Biochemist: The target is a cytosolic protein from Borrelia, or possibly one domain of it.

Target sequence: MKIINKIKLYKVKEATEILEEKYQHKITKQNLCTKVAKLNAYVTYNGIRYIPEEVFPNLTINLKFKETKMATEIIIDKKMQRIKSIIRAYEEQYPVPPIKPITEVKSQNTNTQAIIYAVIQLQKEVAMLKQKVQEREKDI

Starting minibinder: SSEEEEELKKRIAKLEEKMDFVYKNLNLLAAEAKKAGDDEELEEIKEAIEKLLKTMKELEEIKAAFQ

The two are predicted to dock like this:
């Protein structure tokens, strides 16, 4: 949990636990991730995503119906505009050097990108091997 | 030729070793991203795992052709 100008900010894991305990709303972390991303119900501070406590009631609402989804999106958008303005004003007063937090995240992202690139190279190698084996079978 | 077949079998074994290493590292990185609450990174890693699993299945099909 992080508090910025009295705004309580939670990581996805923390938000999942609070939604279950306080709001009796069972949701997986993965589904909550997807839901907040679709609704833009998050802020990024110092390279980390947070979900404001203020939007938790809105995250419990079933979005199956178009009218309910539209109403929920409007409410969240209004709350998030105010929250982002307050956090942006805080960042202007207390600028965070982008070097260390970004370096740690980029270091993990750099390792992640390198491993994802390795998956792509393995796909190419298997595709070339498949073609070579098919050509070998035709030479019979 | 049996020489070409042996070379292909060695390449398959090497690819299996590389895929196992990459799979293990993807799962470690997914656990770290989940712990950090980095949902964008976690989703990206999950997509890579899905691609790797499909590639592993393709390699098993190639191995079956060698019977």
């Amino acid at each position: 949990m992080k508090i910025i100008n009295k705004i309580k900010l939670y990581k996805v894991k923390e938000a999942t636990e609070i939604l279950e305990e306080k709001y009796q709303h069972k949701i997986t972390k993965q589904n909550l991730c997807t839901k907040v991303a679709k609704l833009n119900a998050y802020v990024t501070y110092n390279g980390i995503r947070y979900i404001p406590e203020e939007v938790f009631p809105n995250l419990t609402i079933n979005l199956k119906f178009k009218e309910t989804k539209m109403a929920t999106e409007i409410i969240i958008d209004k709350k998030m505009q105010r929250i982002k303005s307050i956090i942006r004003a805080y960042e202007e007063q207390y600028p965070v050097p982008p070097i260390k937090p970004i370096t740690e995240v980029k270091s993990q992202n750099t390792n992640t990108q390198a491993i994802i690139y390795a998956v792509i190279q393995l796909q190419k190698e298997v595709a070339m091997l498949k073609q070579k084996v098919q050509e070998r079978e035709k030479d019979i | 030729s049996s020489e070409e077949e042996e070379e292909l079998k060695k390449r398959i074994a090497k690819l299996e070793e590389k895929m196992d290493f990459v799979y293990k590292n993807l799962n470690l990185l997914a656990a770290e991203a989940k712990k950090a609450g980095d949902d964008e990174e976690l989703e990206e890693i999950k997509e890579a795992i899905e691609k790797l699993l499909k590639t592993m299945k393709e390699l098993e099909e190639i191995k079956a052709a060698f019977q």

Structural biologist: Every structure and outcome here is a computed prediction, with nothing measured at the bench.

Biochemist: Rate the binder substitution Phe66Ile: is it predicted to help, hurt or be neutral?

Structural biologist: Neutral. Isoleucine rests against the target's Val133 just as phenylalanine does, so an aromatic ring seems unnecessary here. The binder's Glu5 loses its salt bridge to target Arg136, at no evident cost. The starting design remains the running best.

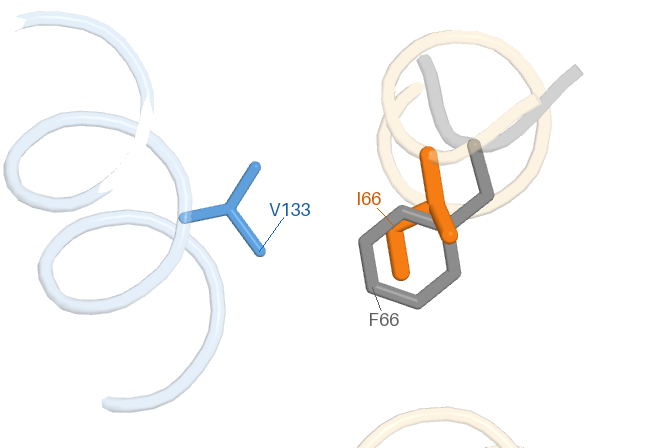
Phe66Ile beside target Val133, with the old side chain gray, the new one orange and target residues blue. Each close-up shows one of several predicted models, with close polar atoms joined by dashes; the text follows the consensus of the predictions, so the two can differ.

Biochemist: Would Leu15His/Leu29Ala/Asp39Leu help or hurt the modelled interaction?

Structural biologist: Hurt. His15 keeps leucine's contact with target Glu125, adding a hydrogen bond to it and a contact with Leu129. But Ala29 only grazes target Thr112, where leucine covered Thr112 and Ile115. Position 39 stays uninvolved. The binder moves, and its Ile12 leaves target Leu129. Lost hydrophobic packing may be responsible, though no single substitution can be blamed.

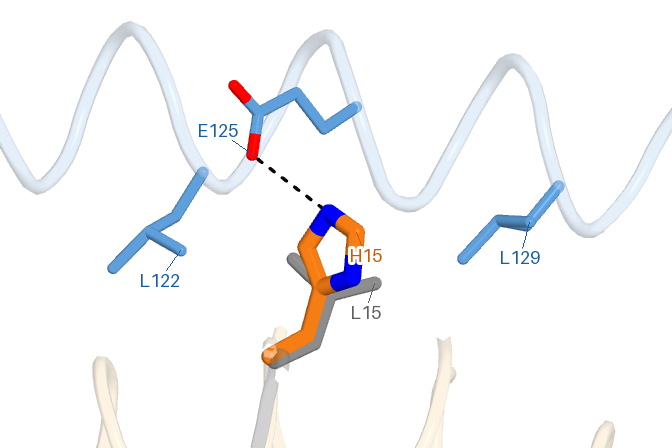
Leu15His with target Leu122, Glu125 and Leu129.

Biochemist: What is the expected affinity change for Asp39Val?

Structural biologist: None to speak of. Neither side chain engages the target consistently, which probably explains why the charge is dispensable.

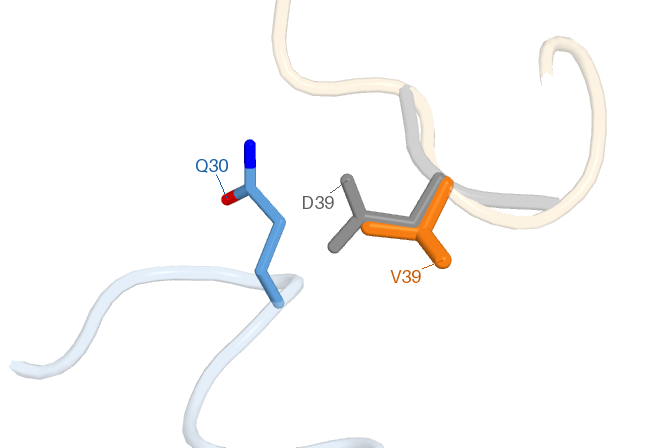
Asp39Val with target Gln30.

Biochemist: Going by the predictions, would I regret ordering Ile12Val/Glu32Ser/Leu59Glu?

Structural biologist: Probably; predicted binding gets worse. The shorter Val12 hardly reaches target Leu129, which isoleucine sat against. Leu59 skimmed target Val126 and Leu129, whereas Glu59 presses against Val126, plausibly a poor neighbour for a carboxylate. Position 32 holds no lasting contact either way. The binder resettles with its Arg11 on target Leu129, and the three effects can't be separated.

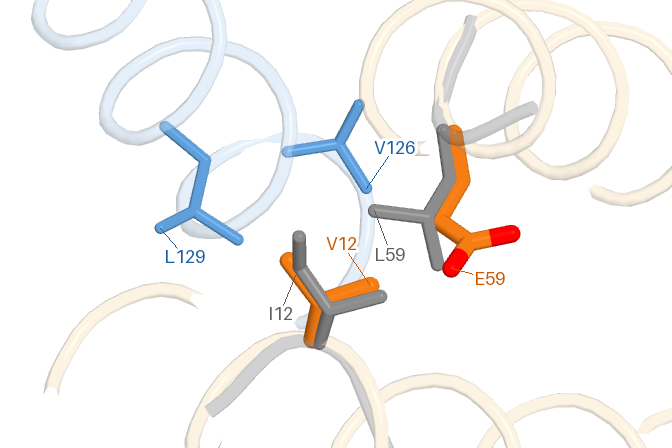
Leu59Glu and Ile12Val with target Val126 and Leu129.

Biochemist: How does Glu58Gln rate in the model: helpful, harmful or neutral?

Structural biologist: Neutral. Both residues merely brush target Val126, so the acid apparently offers nothing that the amide can't.

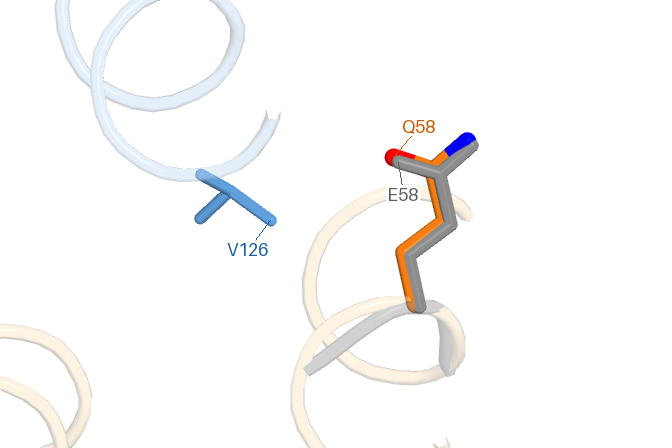
Glu58Gln with target Val126.

Biochemist: Is Glu40Arg/Glu41Arg/Thr55Ser predicted to help or hurt?

Structural biologist: Hurt. Glu41 lies against target Thr112 and hydrogen-bonds to it; Arg41 still touches Thr112 but bonds to Gln108 instead. Ser55, lacking threonine's methyl group, loosens its hold on target Gln123 and Val126. Position 40 has no regular partner before or after. The binder's Leu15 picks up target Val126, but the charge reversals, the missing methyl or both may outweigh that.

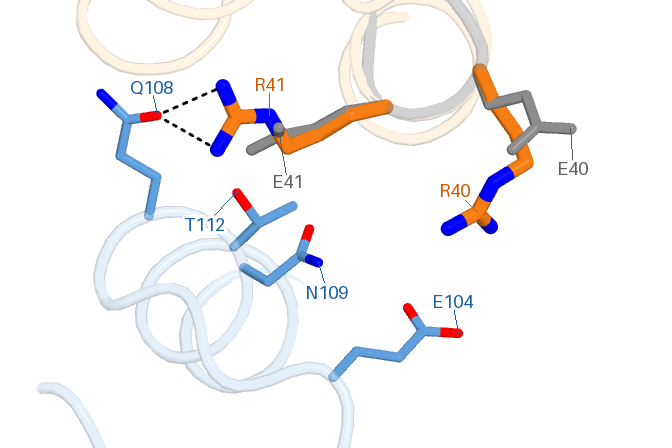
Glu41Arg and Glu40Arg with target Glu104, Gln108, Asn109 and Thr112.

Biochemist: What affinity change should I expect from Leu29Val?

Structural biologist: Essentially none is predicted. Valine gives up target Thr112 but keeps Ile115, which suggests a smaller hydrophobe can suffice. The bridge from binder Glu5 to target Arg136 again disappears without apparent penalty.

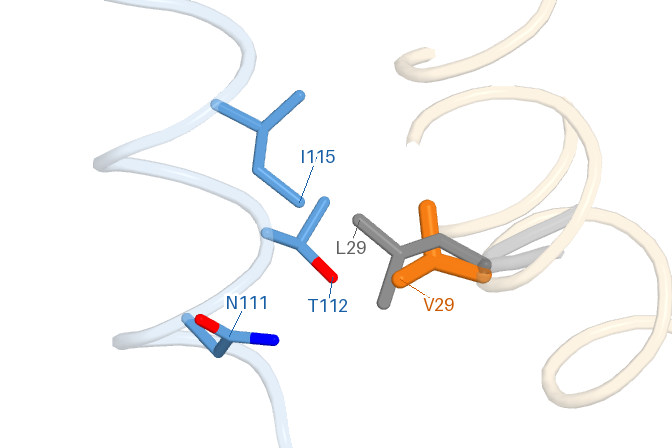
Leu29Val with target Asn111, Thr112 and Ile115.

Biochemist: Is Lys54Glu an order I'd regret, binding-wise?

Structural biologist: No, it improves predicted binding and becomes the running best. Neither the lysine nor the glutamate holds a persistent contact with the target, so the contacts don't explain the gain. A longer-range effect of reversing the charge is possible, but that is conjecture.

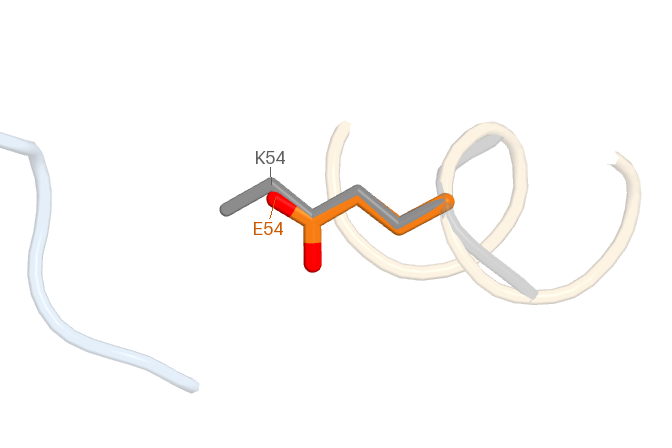
Lys54Glu, with no target residue near enough to draw.

Biochemist: With Glu54 in place, rate Glu4Leu/Leu29Ile/Glu41Asp: a predicted help, harm or neither?

Structural biologist: Harm, and a lot of it. Leu4 settles onto target Arg136, which glutamate only skirted. Ile29 keeps target Ile115 but loses Asn111, a neighbour of leucine in the running best. The shorter Asp41 retains the hydrogen bond to target Thr112 without the packing. The binder repositions, and its Phe66 comes off target Val133. Small local changes may be unseating the whole binder, but which one matters is unresolved.

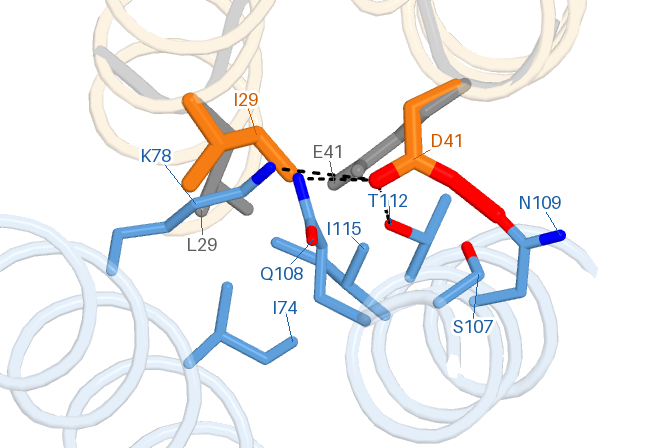
Glu41Asp and Leu29Ile with target residues including Ser107, Gln108, Thr112 and Ile115.

Biochemist: Would Lys51Met help or hurt the computed interaction?

Structural biologist: Neither, really. Lysine is in glancing contact with target Ile102, Val119 and Gln123. Methionine nestles against those, plus Pro101 and Ile120. It looks well suited to that largely hydrophobic patch, yet the extra contact brings no predicted gain, so Lys51 stays.

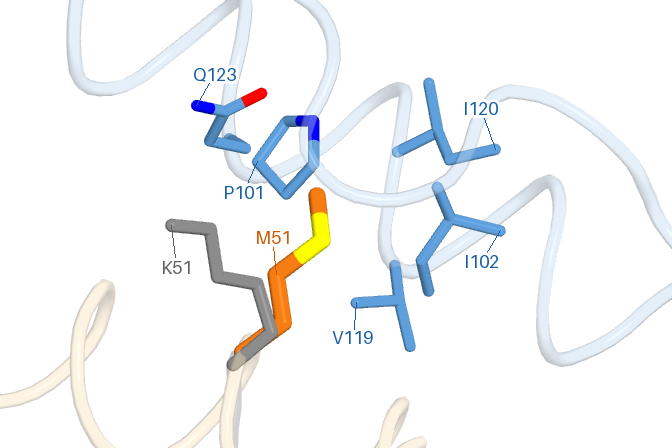
Lys51Met with target Pro101, Ile102, Val119, Ile120 and Gln123.

Biochemist: What is the expected affinity change for Glu5Tyr/Glu40Gly/Ala48Val?

Structural biologist: Little or none. Tyr5 trades the salt bridge to target Arg136 for a faint touch. In the running best, Glu40 contacts target Val12 and forms a salt bridge with target Lys29; glycine loses both. Val48 fits snugly against target Ile102, Ile116 and Val119, which alanine scarcely reaches, and binder Lys51 gains a hydrogen bond to the backbone of target Lys100. Gains and losses may cancel, or all be small.

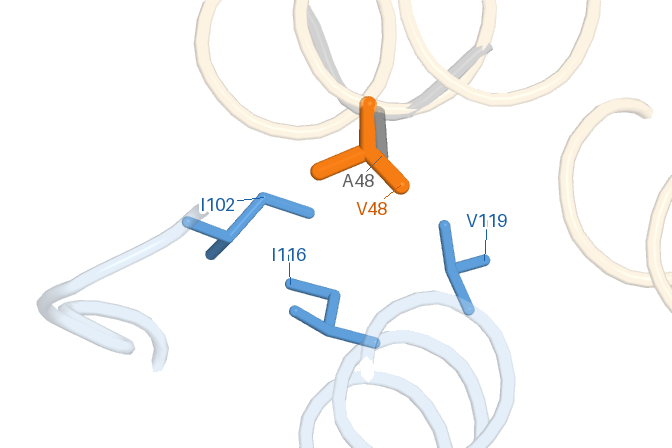
Ala48Val with target Ile102, Ile116 and Val119.

Biochemist: Would I regret ordering Glu44Asp?

Structural biologist: Not really; predicted binding is about unchanged. Glutamate hydrogen-bonds to the backbone of target Lys106 and Ser107 and also reaches Ile116. Aspartate keeps the Ser107 bond and still leans on Lys106, which seems enough to hold this loop.

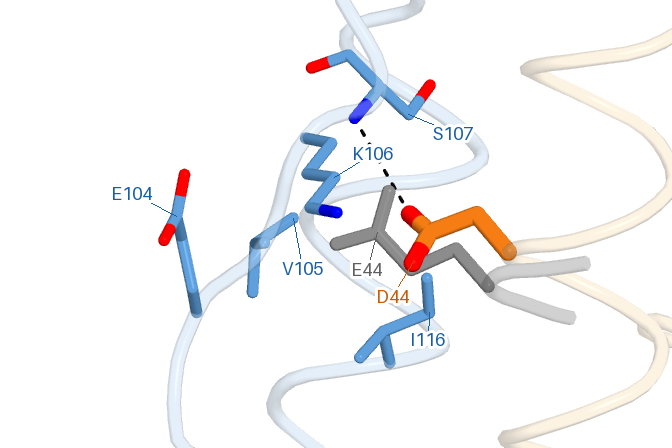
Glu44Asp with target residues including Lys106, Ser107 and Ile116.

Biochemist: Rate Leu42Ala: does the model say helps, hurts or neutral?

Structural biologist: Hurts, although neither residue has a stable contact with the target. The binder slides, its Asn25 leaving target Ile115, and its Glu44 leaving target Ile116 while gaining a hydrogen bond to Gln113. My inference is that Leu42 braces the binder's own helices and so positions the residues that do make contact.

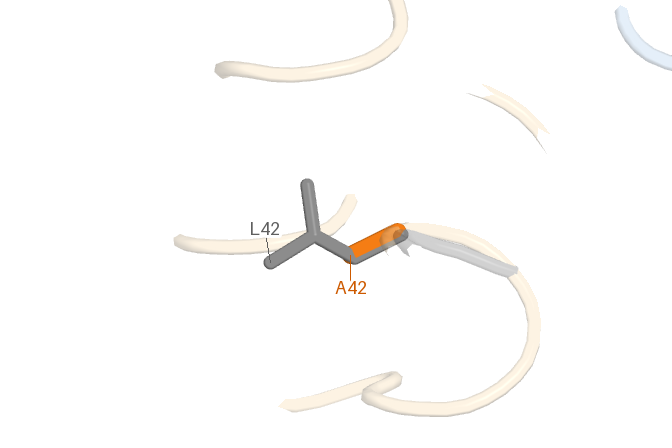
Leu42Ala, with no target residue within drawing range.

Biochemist: Would Leu8Tyr help or hurt in the prediction?

Structural biologist: Neither. Leucine lies against target Lys132, while tyrosine lies against Leu129 and Val133. The binder's Ile12 loses target Leu129, so the ring may simply replace existing packing.

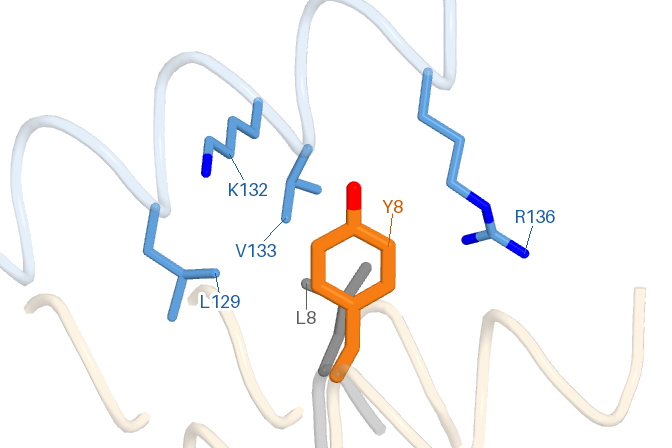
Leu8Tyr with target Leu129, Lys132, Val133 and Arg136.

Biochemist: What affinity change is expected for Ser2Glu/Glu50Met/Lys51Tyr?

Structural biologist: An increase, making this the running best. Where lysine made only light contact, Tyr51 lies against target Ile99, Pro101, Ile102 and Gln123, and hydrogen-bonds to Gln123. Met50 reaches target Gly47, whereas glutamate had no settled partner. Position 2 remains uninvolved. The interface also widens: binder Tyr23 and Leu53 meet target Arg49, and binder Glu54 bonds to the backbone of target Gly47. This round alone can't apportion the credit.

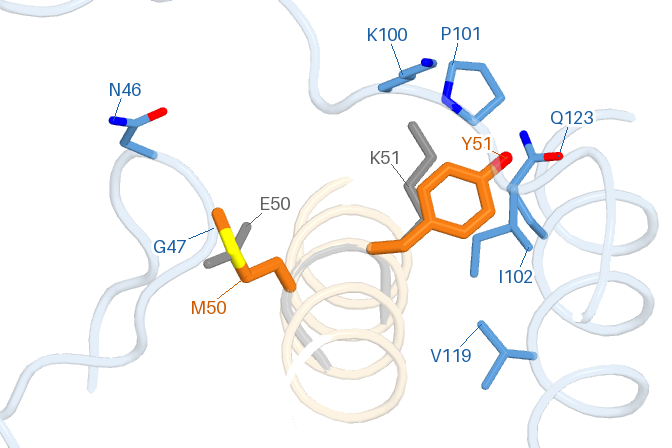
Lys51Tyr and Glu50Met with target residues including Gly47, Pro101, Ile102 and Gln123.

Biochemist: On that background, is Tyr51Met something I'd regret ordering?

Structural biologist: Probably; predicted binding weakens. Methionine contacts target Pro101, Ile102, Val119 and Gln123, but lacks tyrosine's reach to Ile99 and its hydrogen bond to Gln123. Binder Glu54 also loses target Gly47, and binder Lys57 loses its bond to the backbone of target Thr44. So tyrosine itself matters here. Since methionine was also no better than lysine, I infer that the patch rewards a broad ring with a polar tip more than hydrophobicity alone.

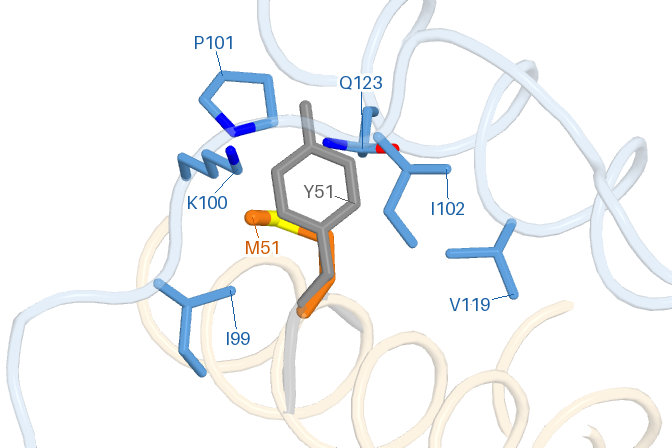
Tyr51Met with target Ile99, Lys100, Pro101, Ile102, Val119 and Gln123.

Biochemist: Which design comes out best overall?

Structural biologist: The one carrying Ser2Glu/Glu50Met/Lys51Tyr/Lys54Glu. It is predicted to bind far better than the start, and its interface is modelled with confidence.

Final sequence: SEEEEEELKKRIAKLEEKMDFVYKNLNLLAAEAKKAGDDEELEEIKEAIMYLLETMKELEEIKAAFQ

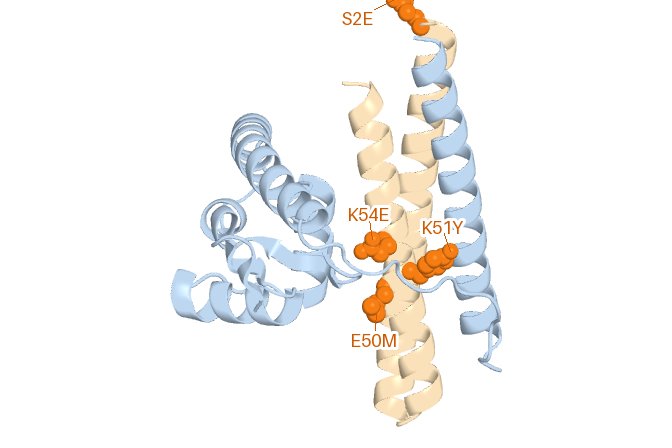
The final complex, with the target pale blue, the binder pale orange and the side chains that differ from the start as orange spheres.

Biochemist: So what does this target want from a binder?

Structural biologist: The predictions favor a hydrophobic stripe along the target's helix from Thr112 to Val133. Binder Leu26 and Leu29 cover target Ile115, Met19 and Val22 cover Leu122, Leu52 covers Val119, and Ile12 and Ile62 cover Leu129. Binder Thr55 meets target Gln123 and Val126, while Glu41 and Glu44 supply hydrogen bonds around target Lys106, Ser107 and Thr112.

They also favor tyrosine at binder position 51, between the target's Ile99 to Ile102 loop and Gln123, and glutamate over lysine at 54. In the best design, binder Tyr23, Met50, Leu53 and Glu54 extend the interface onto target Gly47 to Arg49, and binder Lys57 and Glu60 form salt bridges with target Glu91 and Lys84, respectively.

In the models, the binder tolerates valine at 29 or 39, aspartate at 44, glutamine at 58, tyrosine at 8 and isoleucine at 66. Avoid trimming its Leu42 to alanine or exchanging Tyr51 for methionine. Be wary, too, of replacing its Glu41, shrinking Ile12 or Thr55, or putting a charge at 59, although those substitutions lower predicted binding only in combinations and none is tested alone.